# Mutations in a minibinder against a bacterial phosphodiesterase

The target is a bacterial protein, putative glycerophosphoryl diester phosphodiesterase 1.

Target sequence: MIIVGHRGARNLWPENSMSGFRRLIALGADAVEFDVQETRDGKAVVIHDPLLDRTTEGAGAVRDHDAAEVLATRLRKGQGAQGEPQRGDEADECVPPLAEVLKLFAPTRMEVHVEIKTDAAGELPPGAIARTVQALHDAGVADRSVLTCFVPEVLAQVLAHWPRGRVLASLDHRSAEMLGGITRALARYAALPGCIVAVEKKLLAATWPQCLAALGSERLGAWVVNEPDEIAQWLTMPLRQITTDRPDLALAARATP

Starting binder sequence: QTNKELREELKRRMYKAYEKYLNNDDEDAYDEKLEEVLEEFKKKMDEEDFEELKEIFEWYLYR

The predicted pose of the binder on its target:
Amino acid sequence: MIIVGHRGARNLWPENSMSGFRRLIALGADAVEFDVQETRDGKAVVIHDPLLDRTTEGAGAVRDHDAAEVLATRLRKGQGAQGEPQRGDEADECVPPLAEVLKLFAPTRMEVHVEIKTDAAGELPPGAIARTVQALHDAGVADRSVLTCFVPEVLAQVLAHWPRGRVLASLDHRSAEMLGGITRALARYAALPGCIVAVEKKLLAATWPQCLAALGSERLGAWVVNEPDEIAQWLTMPLRQITTDRPDLALAARATP
Amino acid sequence: QTNKELREELKRRMYKAYEKYLNNDDEDAYDEKLEEVLEEFKKKMDEEDFEELKEIFEWYLYR
């Protein structure tokens, strides 16, 4: 089973941060997950929200700022309080560019799970898939990377552009409802070659027979699993992966069954 | 109360609910709080601004 560090390790260290990513590597997690948005001038930055406001000292939409502005924006202090305290140089870190995050993982053996964000209509900036795939190739991580999204049309476009690529669908009750219910959502994703489906843990538990029958254990994952007893339980299930904000707890639980 | 002030207040309320959700892993409590706050602000704000922020909190933050 693959242990995936969510936004690095959001409960331990600031989400989507270089310092959090370095510490995740030091922990020896199997994979990293993080989120990509594009700036006004078409540059990929690593941040979850479409707005700067929650996780940075900045404000407003990422897409309304040029990369020079976003990359100079400091991450908000006090995030990830369950981990080691931030040190002096880490307290001033900014929103990282995709290229620097990928460079950090290039010398590792870790899988790299990159979430592509759409607008509410399910649309991407023109060329965003090609730019993201090119960044993976440029960093030398493409063959162990997974492009993730909540929108099945985006994943189909990724596979059309990059037939040898790997895709992952994120699925929760809201996105399942938008796809016409769990059965239709599973059928849609099962039809995408090799598509992994990471299911929100409560939905997965409630629909376990349907998910397993449609996808099999090698295409199935759970997110976000953070409590020690939940981690221990999900590690016993026939899944490809679990995504966690506490990769330290998951790694420890796997080592001591 | 200006529309700018209402935008900032809605953001504060919803990010607080979202961070509590992230910390407590209680999706149902978040959905309930989201609906409550959005109904409160729907009648206070300019429609364009309200719909923009509602979209962020209903779509983007779940993703």
């Amino acid at each position: 089973m693959i242990i995936v560090g969510h936004r690095g390790a959001r409960n331990l260290w600031p989400e989507n941060s270089m310092s959090g990513f370095r510490r995740l590597i030091a922990l020896g997690a199997d994979a990293v997950e993080f989120d990509v948005q594009e700036t006004r001038d078409g540059k990929a930055v690593v941040i979850h929200d479409p707005l700067l406001d929650r996780t940075t000292e900045g404000a407003g939409a990422v897409r309304d700022h040029d990369a020079a502005e976003v990359l100079a924006t400091r991450l908000r202090k006090g995030q990830g309080a369950q981990g080691e305290p931030q040190r002096g140089d880490e307290a001033d870190e900014c929103v990282p560019p995709l290229a620097e995050v990928l460079k950090l993982f290039a010398p590792t053996r870790m899988e790299v799970h990159v979430e592509i964000k759409t607008d509410a209509a399910g649309e991407l900036p023109p060329g965003a898939i090609a730019r993201t795939v090119q960044a993976l190739h440029d960093a030398g991580v493409a063959d162990r990377s997974v492009l993730t999204c909540f929108v099945p049309e985006v994943l189909a476009q990724v596979l059309a552009h990059w037939p040898r690529g790997r895709v992952l669908a994120s699925l929760d009750h809201r996105s399942a409802e938008m796809l016409g219910g769990i059965t239709r959502a599973l059928a849609r994703y099962a039809a995408l070659p090799g598509c992994i489906v990471a299911v929100e843990k409560k939905l997965l538990a409630a629909t376990w027979p349907q998910c397993l029958a449609a996808l099999g254990s090698e295409r199935l994952g759970a997110w976000v699993v953070n409590e020690p007893d939940e981690i221990a339980q999900w590690l016993t299930m026939p899944l490809r992966q679990i995504t966690t904000d506490r990769p330290d707890l998951a790694l420890a639980a796997r080592a001591t069954p | 109360q200006t529309n700018k002030e209402l935008r900032e207040e809605l953001k504060r309320r919803m990010y607080k609910a979202y961070e509590k959700y992230l910390n407590n892993d209680d999706e149902d409590a978040y959905d309930e709080k989201l609906e409550e706050v959005l109904e409160e602000f729907k009648k206070k704000m300019d429609e364009e601004d309200f719909e923009e922020l509602k979209e962020i909190f209903e779509w983007y933050l779940y993703r």

All structures and binding outcomes described here are computed predictions, not experimental measurements.

## 1. L22Y and R63S

The parent, meaning the best binder so far, is initially the starting design. Its L22 packs on target R10, while its terminal R63 lies against target F150 and makes backbone hydrogen bonds with H48 and K117. Mutating them to tyrosine and serine is predicted to destabilize the complex. Y22 only grazes target W223, and S63 loses the K117 bond. Either loss could be responsible.

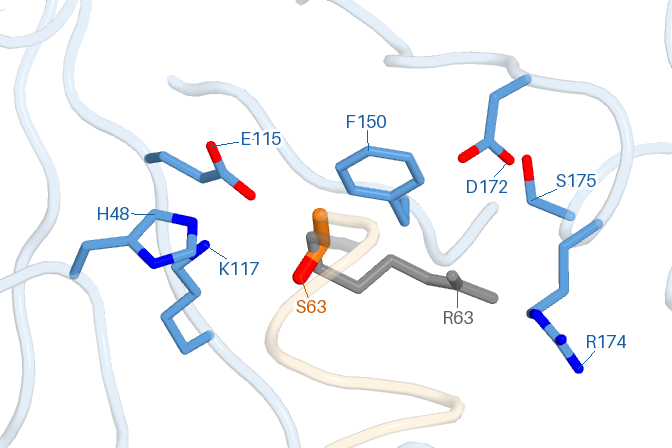
R63S near target H48, K117 and F150, with the old side chain gray, the new one orange and target residues blue. Here and below, any dashes link polar atoms that lie close in one sampled model; the text goes by what most predictions agree on, which may be fewer bonds.

## 2. Y18W

Binder Y18, in the first helix, hydrogen-bonds to target R7 and packs on R54. The calculation strongly disfavors tryptophan here. No reliable pose emerges, so the cause is uncertain, but the larger ring lacks the hydroxyl and may fit poorly between the arginines.

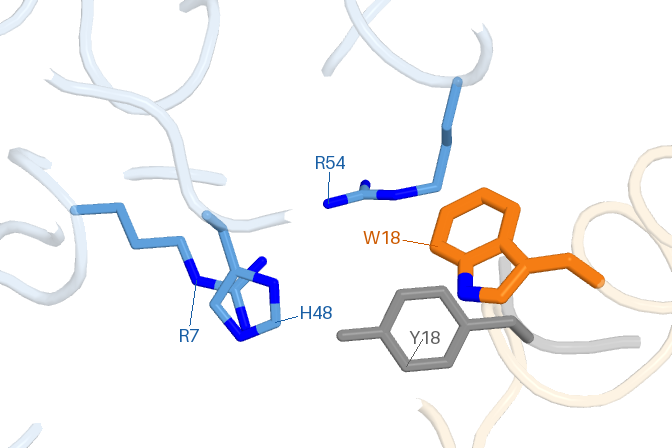
Y18W with target R7, H48 and R54.

## 3. E55Q and Y60W

In the binder's third helix, E55 rests on target A120, and Y60 on P50, T118 and D119. The double mutation is disfavored by the calculation. Q55 keeps its contact, whereas W60 trades the tyrosine's partners for target D49. That makes W60 the likelier cause, although neither mutation is tested alone.

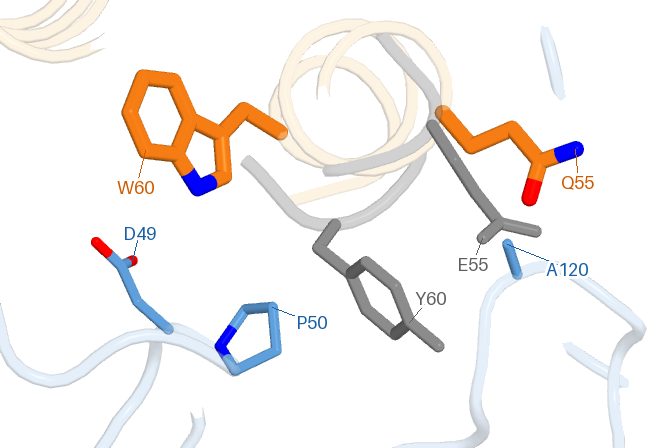
Y60W and E55Q with target D49, P50 and A120, the old binder overlaid on the new pose.

## 4. D25E and E27D

Binder loop residue D25 forms a salt bridge with target K201 and a backbone hydrogen bond with K202. Binder E27 hydrogen-bonds to target H173, near the acidic D172 and E200. Swapping the two acids is predicted to destabilize the complex. D27 gains a salt bridge to target K202, but E25 holds no steady contact, suggesting that side-chain length matters even when charge is preserved.

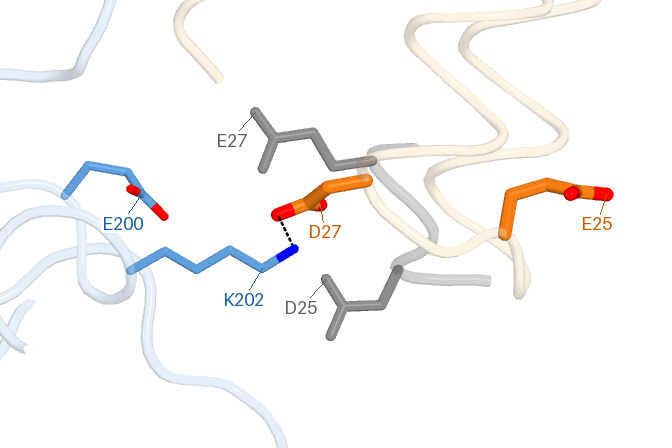
D25E and E27D with target E200 and K202, the old binder overlaid on the new pose.

## 5. E19G and R63M

Binder E19 packs and forms a salt bridge with target R54, and binder R63 engages target H48, K117 and F150. The calculation disfavors the candidate with glycine and methionine. G19 loses R54, while M63 keeps H48 and F150 but exchanges K117 for target R7. Glycine may also loosen the helix, though the two effects cannot be separated.

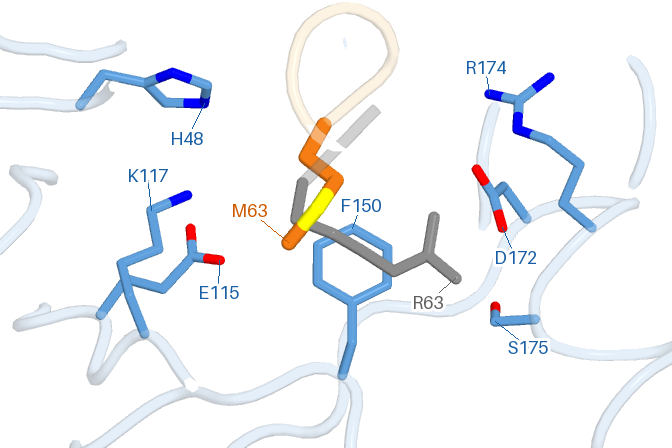
R63M with target H48, K117 and F150.

## 6. L22Y and I56R

These mutations replace binder L22, which touches target R10, and I56, which packs on target P50 and L51. A large destabilization is predicted. The model cannot place the binder with confidence. Arginine plausibly suits the nonpolar patch poorly, but Y22 may share the blame.

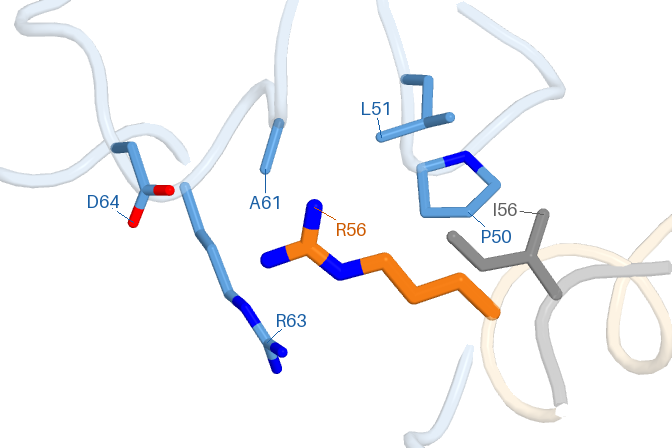
I56R with target P50, L51 and R63, the variant overlaid on the parent's pose.

## 7. Y18E

Glutamate replaces the binder tyrosine that contacts target R7 and R54. This candidate is strongly disfavored by the calculation, and its pose is unreliable. An acid might seem a natural partner for arginines, but together with Y18W the result suggests that tyrosine's shape and hydroxyl matter more than charge.

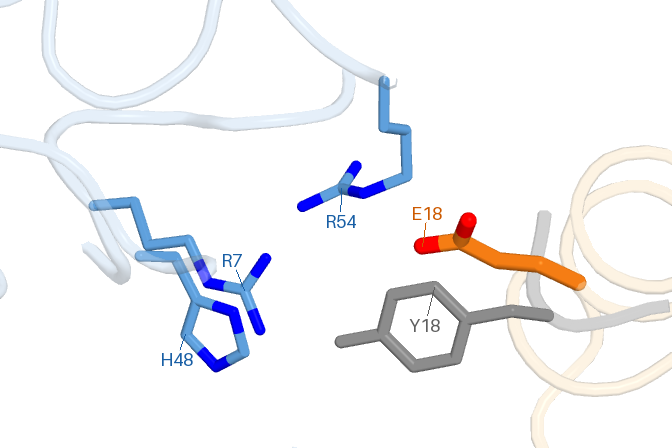
Y18E with target R7, H48 and R54, the variant overlaid on the parent's pose.

## 8. E19R

This mutation reverses the charge of binder E19, the salt-bridge partner of target R54. Predicted stability is essentially unchanged, and the parent is retained. R19 sits near the like-charged target R76, and binder Y18 loses its bond to target R7, while binder E27 gains a salt bridge to target R174. The bridge at position 19 appears dispensable, perhaps through such compensation.

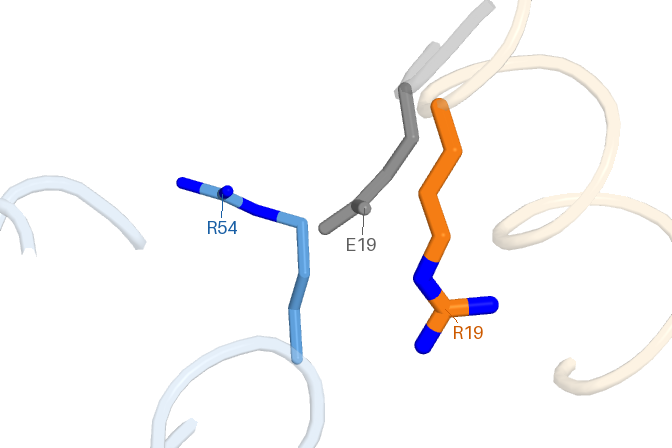
E19R with target R54.

## 9. E19D and I56M

Binder E19, against target R54, is shortened, and the branched I56, on target P50 and L51, becomes a flexible methionine. Together they are predicted to destabilize the complex greatly. With no dependable pose, contacts cannot explain why two conservative mutations cost so much.

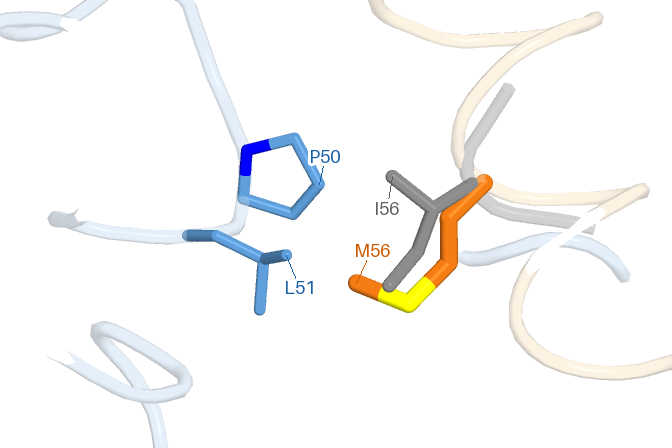
I56M with target P50 and L51.

## 10. R63Q

Glutamine replaces binder R63, which packs on target F150 and makes backbone hydrogen bonds with H48 and K117. The mutation is predicted to stabilize the complex, and this candidate becomes the parent. Q63 stays on F150 and hydrogen-bonds to K117. A neutral amide probably suits the site because it offers hydrogen bonds without placing a positive charge beside the lysine.

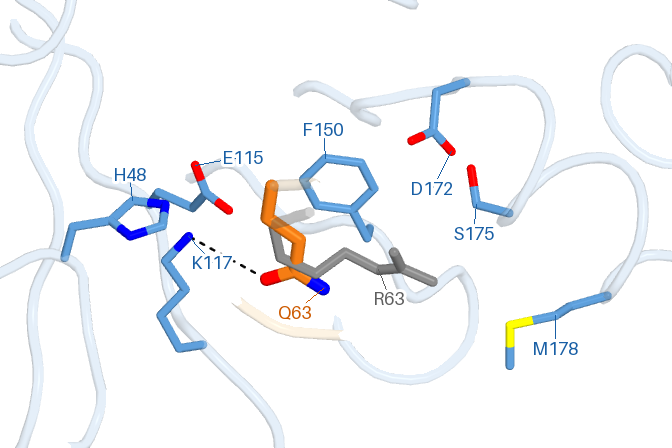
R63Q with target H48, E115, K117 and F150.

## 11. L61K

Binder L61, in the third helix, only brushes target D49 and R54. Lysine is heavily disfavored by the calculation. The binder shifts, bringing K61 against target R174 and pulling binder K11 out of its packing on target D53. The leucine may support the binder's own fold or orientation.

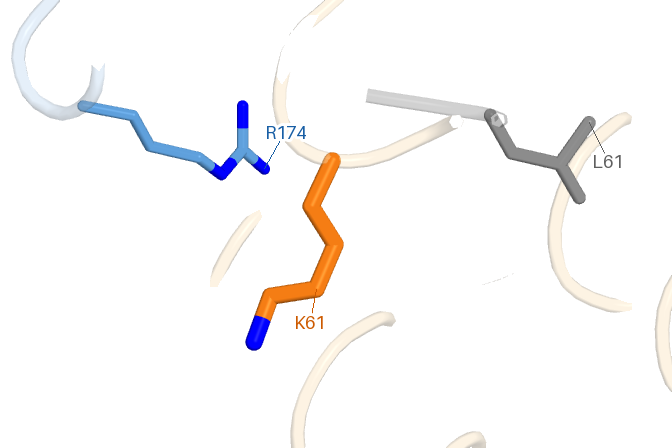
L61K with target R174, the old binder overlaid on the new pose.

## 12. E58W and L61H

Both binder residues have marginal contacts, E58 with target R174 and L61 with target D49 and R54. The mutations are predicted to destabilize the complex severely. Neither new ring touches the target steadily, so direct contacts explain little. A structural role for L61 would fit, but W58 could also contribute.

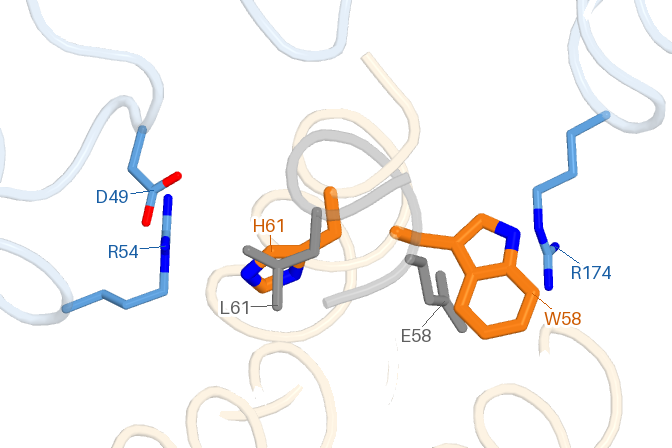
E58W and L61H with target D49, R54 and R174.

## 13. E19D

Binder E19, which forms a salt bridge with target R54, is shortened with no accompanying mutation. The calculation strongly disfavors it. D19 scarcely reaches R54, and binder W59 loses its packing on target M178. Since arginine was tolerated, side-chain length or aspartate's poor helix propensity probably matters more than charge. This mutation alone could account for candidate 9.

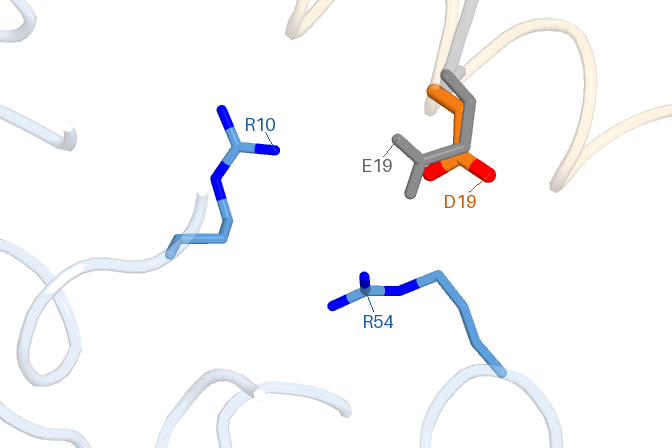
E19D with target R10 and R54.

## 14. Y62K

Binder Y62 packs on target R174 and hydrogen-bonds to it. Lysine here is predicted to stabilize the complex and is carried forward in the new parent. K62 still packs on R174 despite their like charges, so the local contacts do not explain the gain. A small repositioning may help, as binder Y18 and L22 recover their contacts with target R7 and R10, respectively.

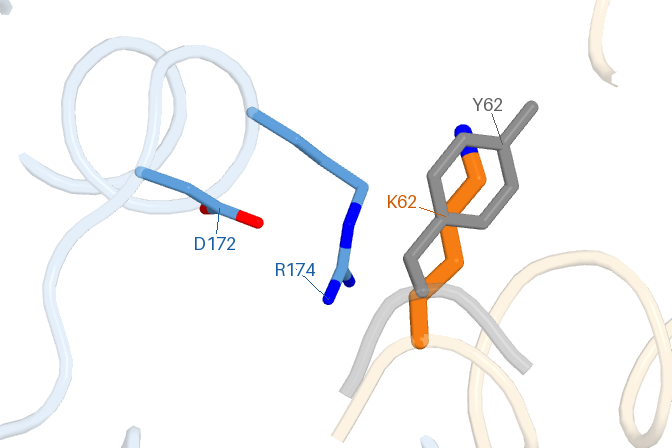
Y62K with target D172 and R174.

## 15. Y15I and Y60E

Binder Y15 lies on target D53 and R54, and binder Y60 on target P50, T118 and D119. The calculation favors the pair of mutations, and both pass into the next parent. I15 preserves the packing, while E60 stays on P50 and D119 and adds a salt bridge to the target's R63. Binder K11 and F57 also come to rest on target L51. The new charge pair is a plausible cause, but neither mutation is isolated.

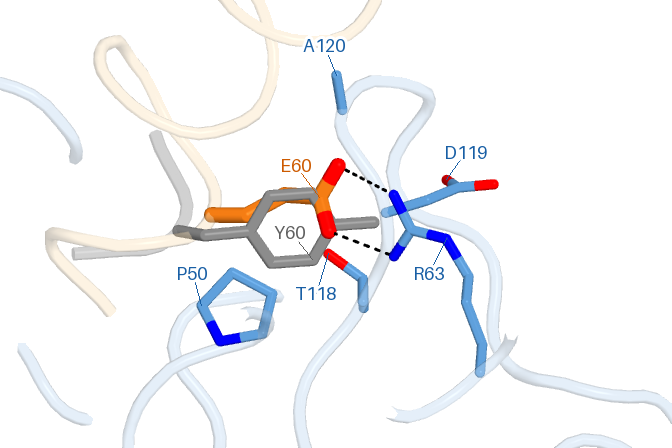
Y60E with target P50, R63, T118 and D119.

## 16. Q63A

In the current parent, Q63 hydrogen-bonds with target H48, K117 and T118 and packs on K117 and F150. Trimming it to alanine is predicted to destabilize the complex markedly. A63 retains H48 and F150 but loses K117 and T118, which suggests that the site needs a polar side chain long enough to reach them.

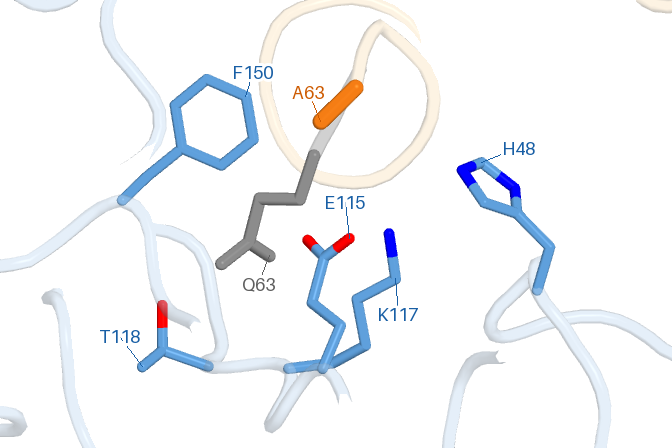
Q63A with target H48, K117, T118 and F150.

## 17. W59Q

Binder W59 packs on target A120, F150, R174 and M178, and hydrogen-bonds to T118 and the D119 backbone. Glutamine is strongly disfavored by the calculation. Q59 touches only D119 and A120, and binder E60 loses its salt bridge. The broad indole ring probably fills a space that glutamine cannot.

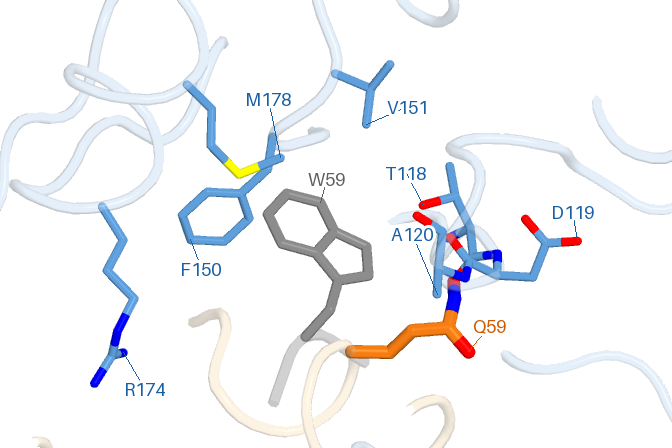
W59Q with target T118, D119, A120, F150, R174 and M178.

## 18. L22E and K62P

Binder L22 packs on target R10, and binder K62 on target R174. The mutations leave predicted stability about the same, so the parent stays. E22 forms salt bridges with target R7, R10 and R54, though it also nears target E15. P62 makes only glancing contacts, and binder W59 and Q63 lose hydrogen bonds. A gain at one site may offset a loss at the other.

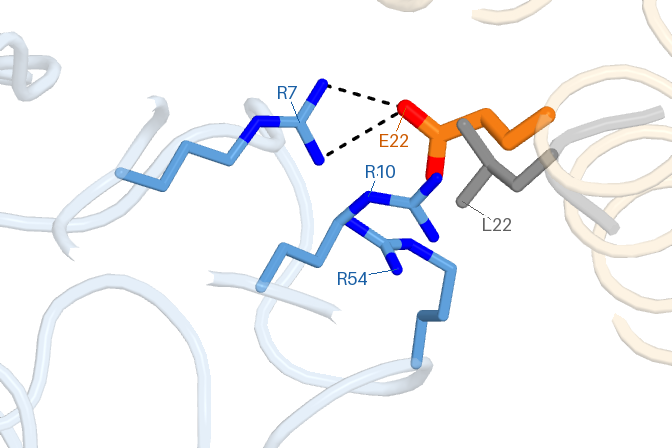
L22E with target R7, R10 and R54.

## The best design and what the target favors

The best design is candidate 15, which carries Y15I, Y60E, Y62K and R63Q. The calculation favors it over the start by a wide margin and models its interface confidently.

Final binder sequence: QTNKELREELKRRMIKAYEKYLNNDDEDAYDEKLEEVLEEFKKKMDEEDFEELKEIFEWELKQ

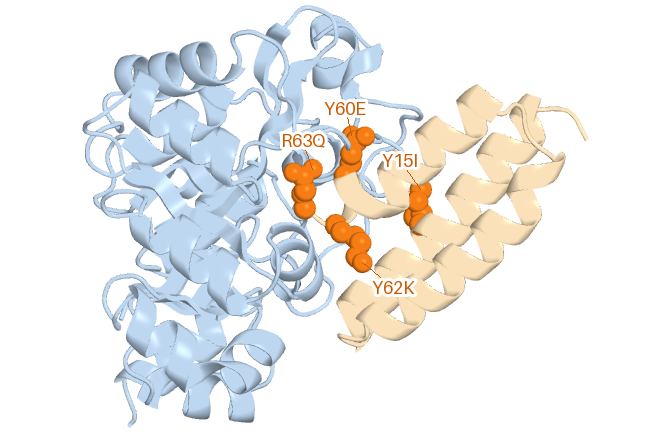
The final complex, with the target pale blue, the binder pale orange and the mutated side chains as orange spheres.

The predictions favor tryptophan at binder position 59, against target A120, F150, R174 and M178, and glutamine at 63, reaching target K117 and T118. In the first helix they favor tyrosine at 18 and a long side chain at 19, both near target R54. Leucine at 61 and lysine at 62 are also preferred, for reasons the direct contacts leave unclear.

Evidence from paired mutations is less certain. It supports isoleucine at binder position 15, aspartate at 25 beside target K201, a nonpolar residue at 56 on target P50 and L51, and glutamate at 60 facing target R63.

The predictions argue against shrinking binder W59 or Q63, replacing Y18 with tryptophan or glutamate, placing aspartate at 19, or putting lysine at 61. Overall, packing and side-chain reach appear to be better guides on this target than charge matching alone.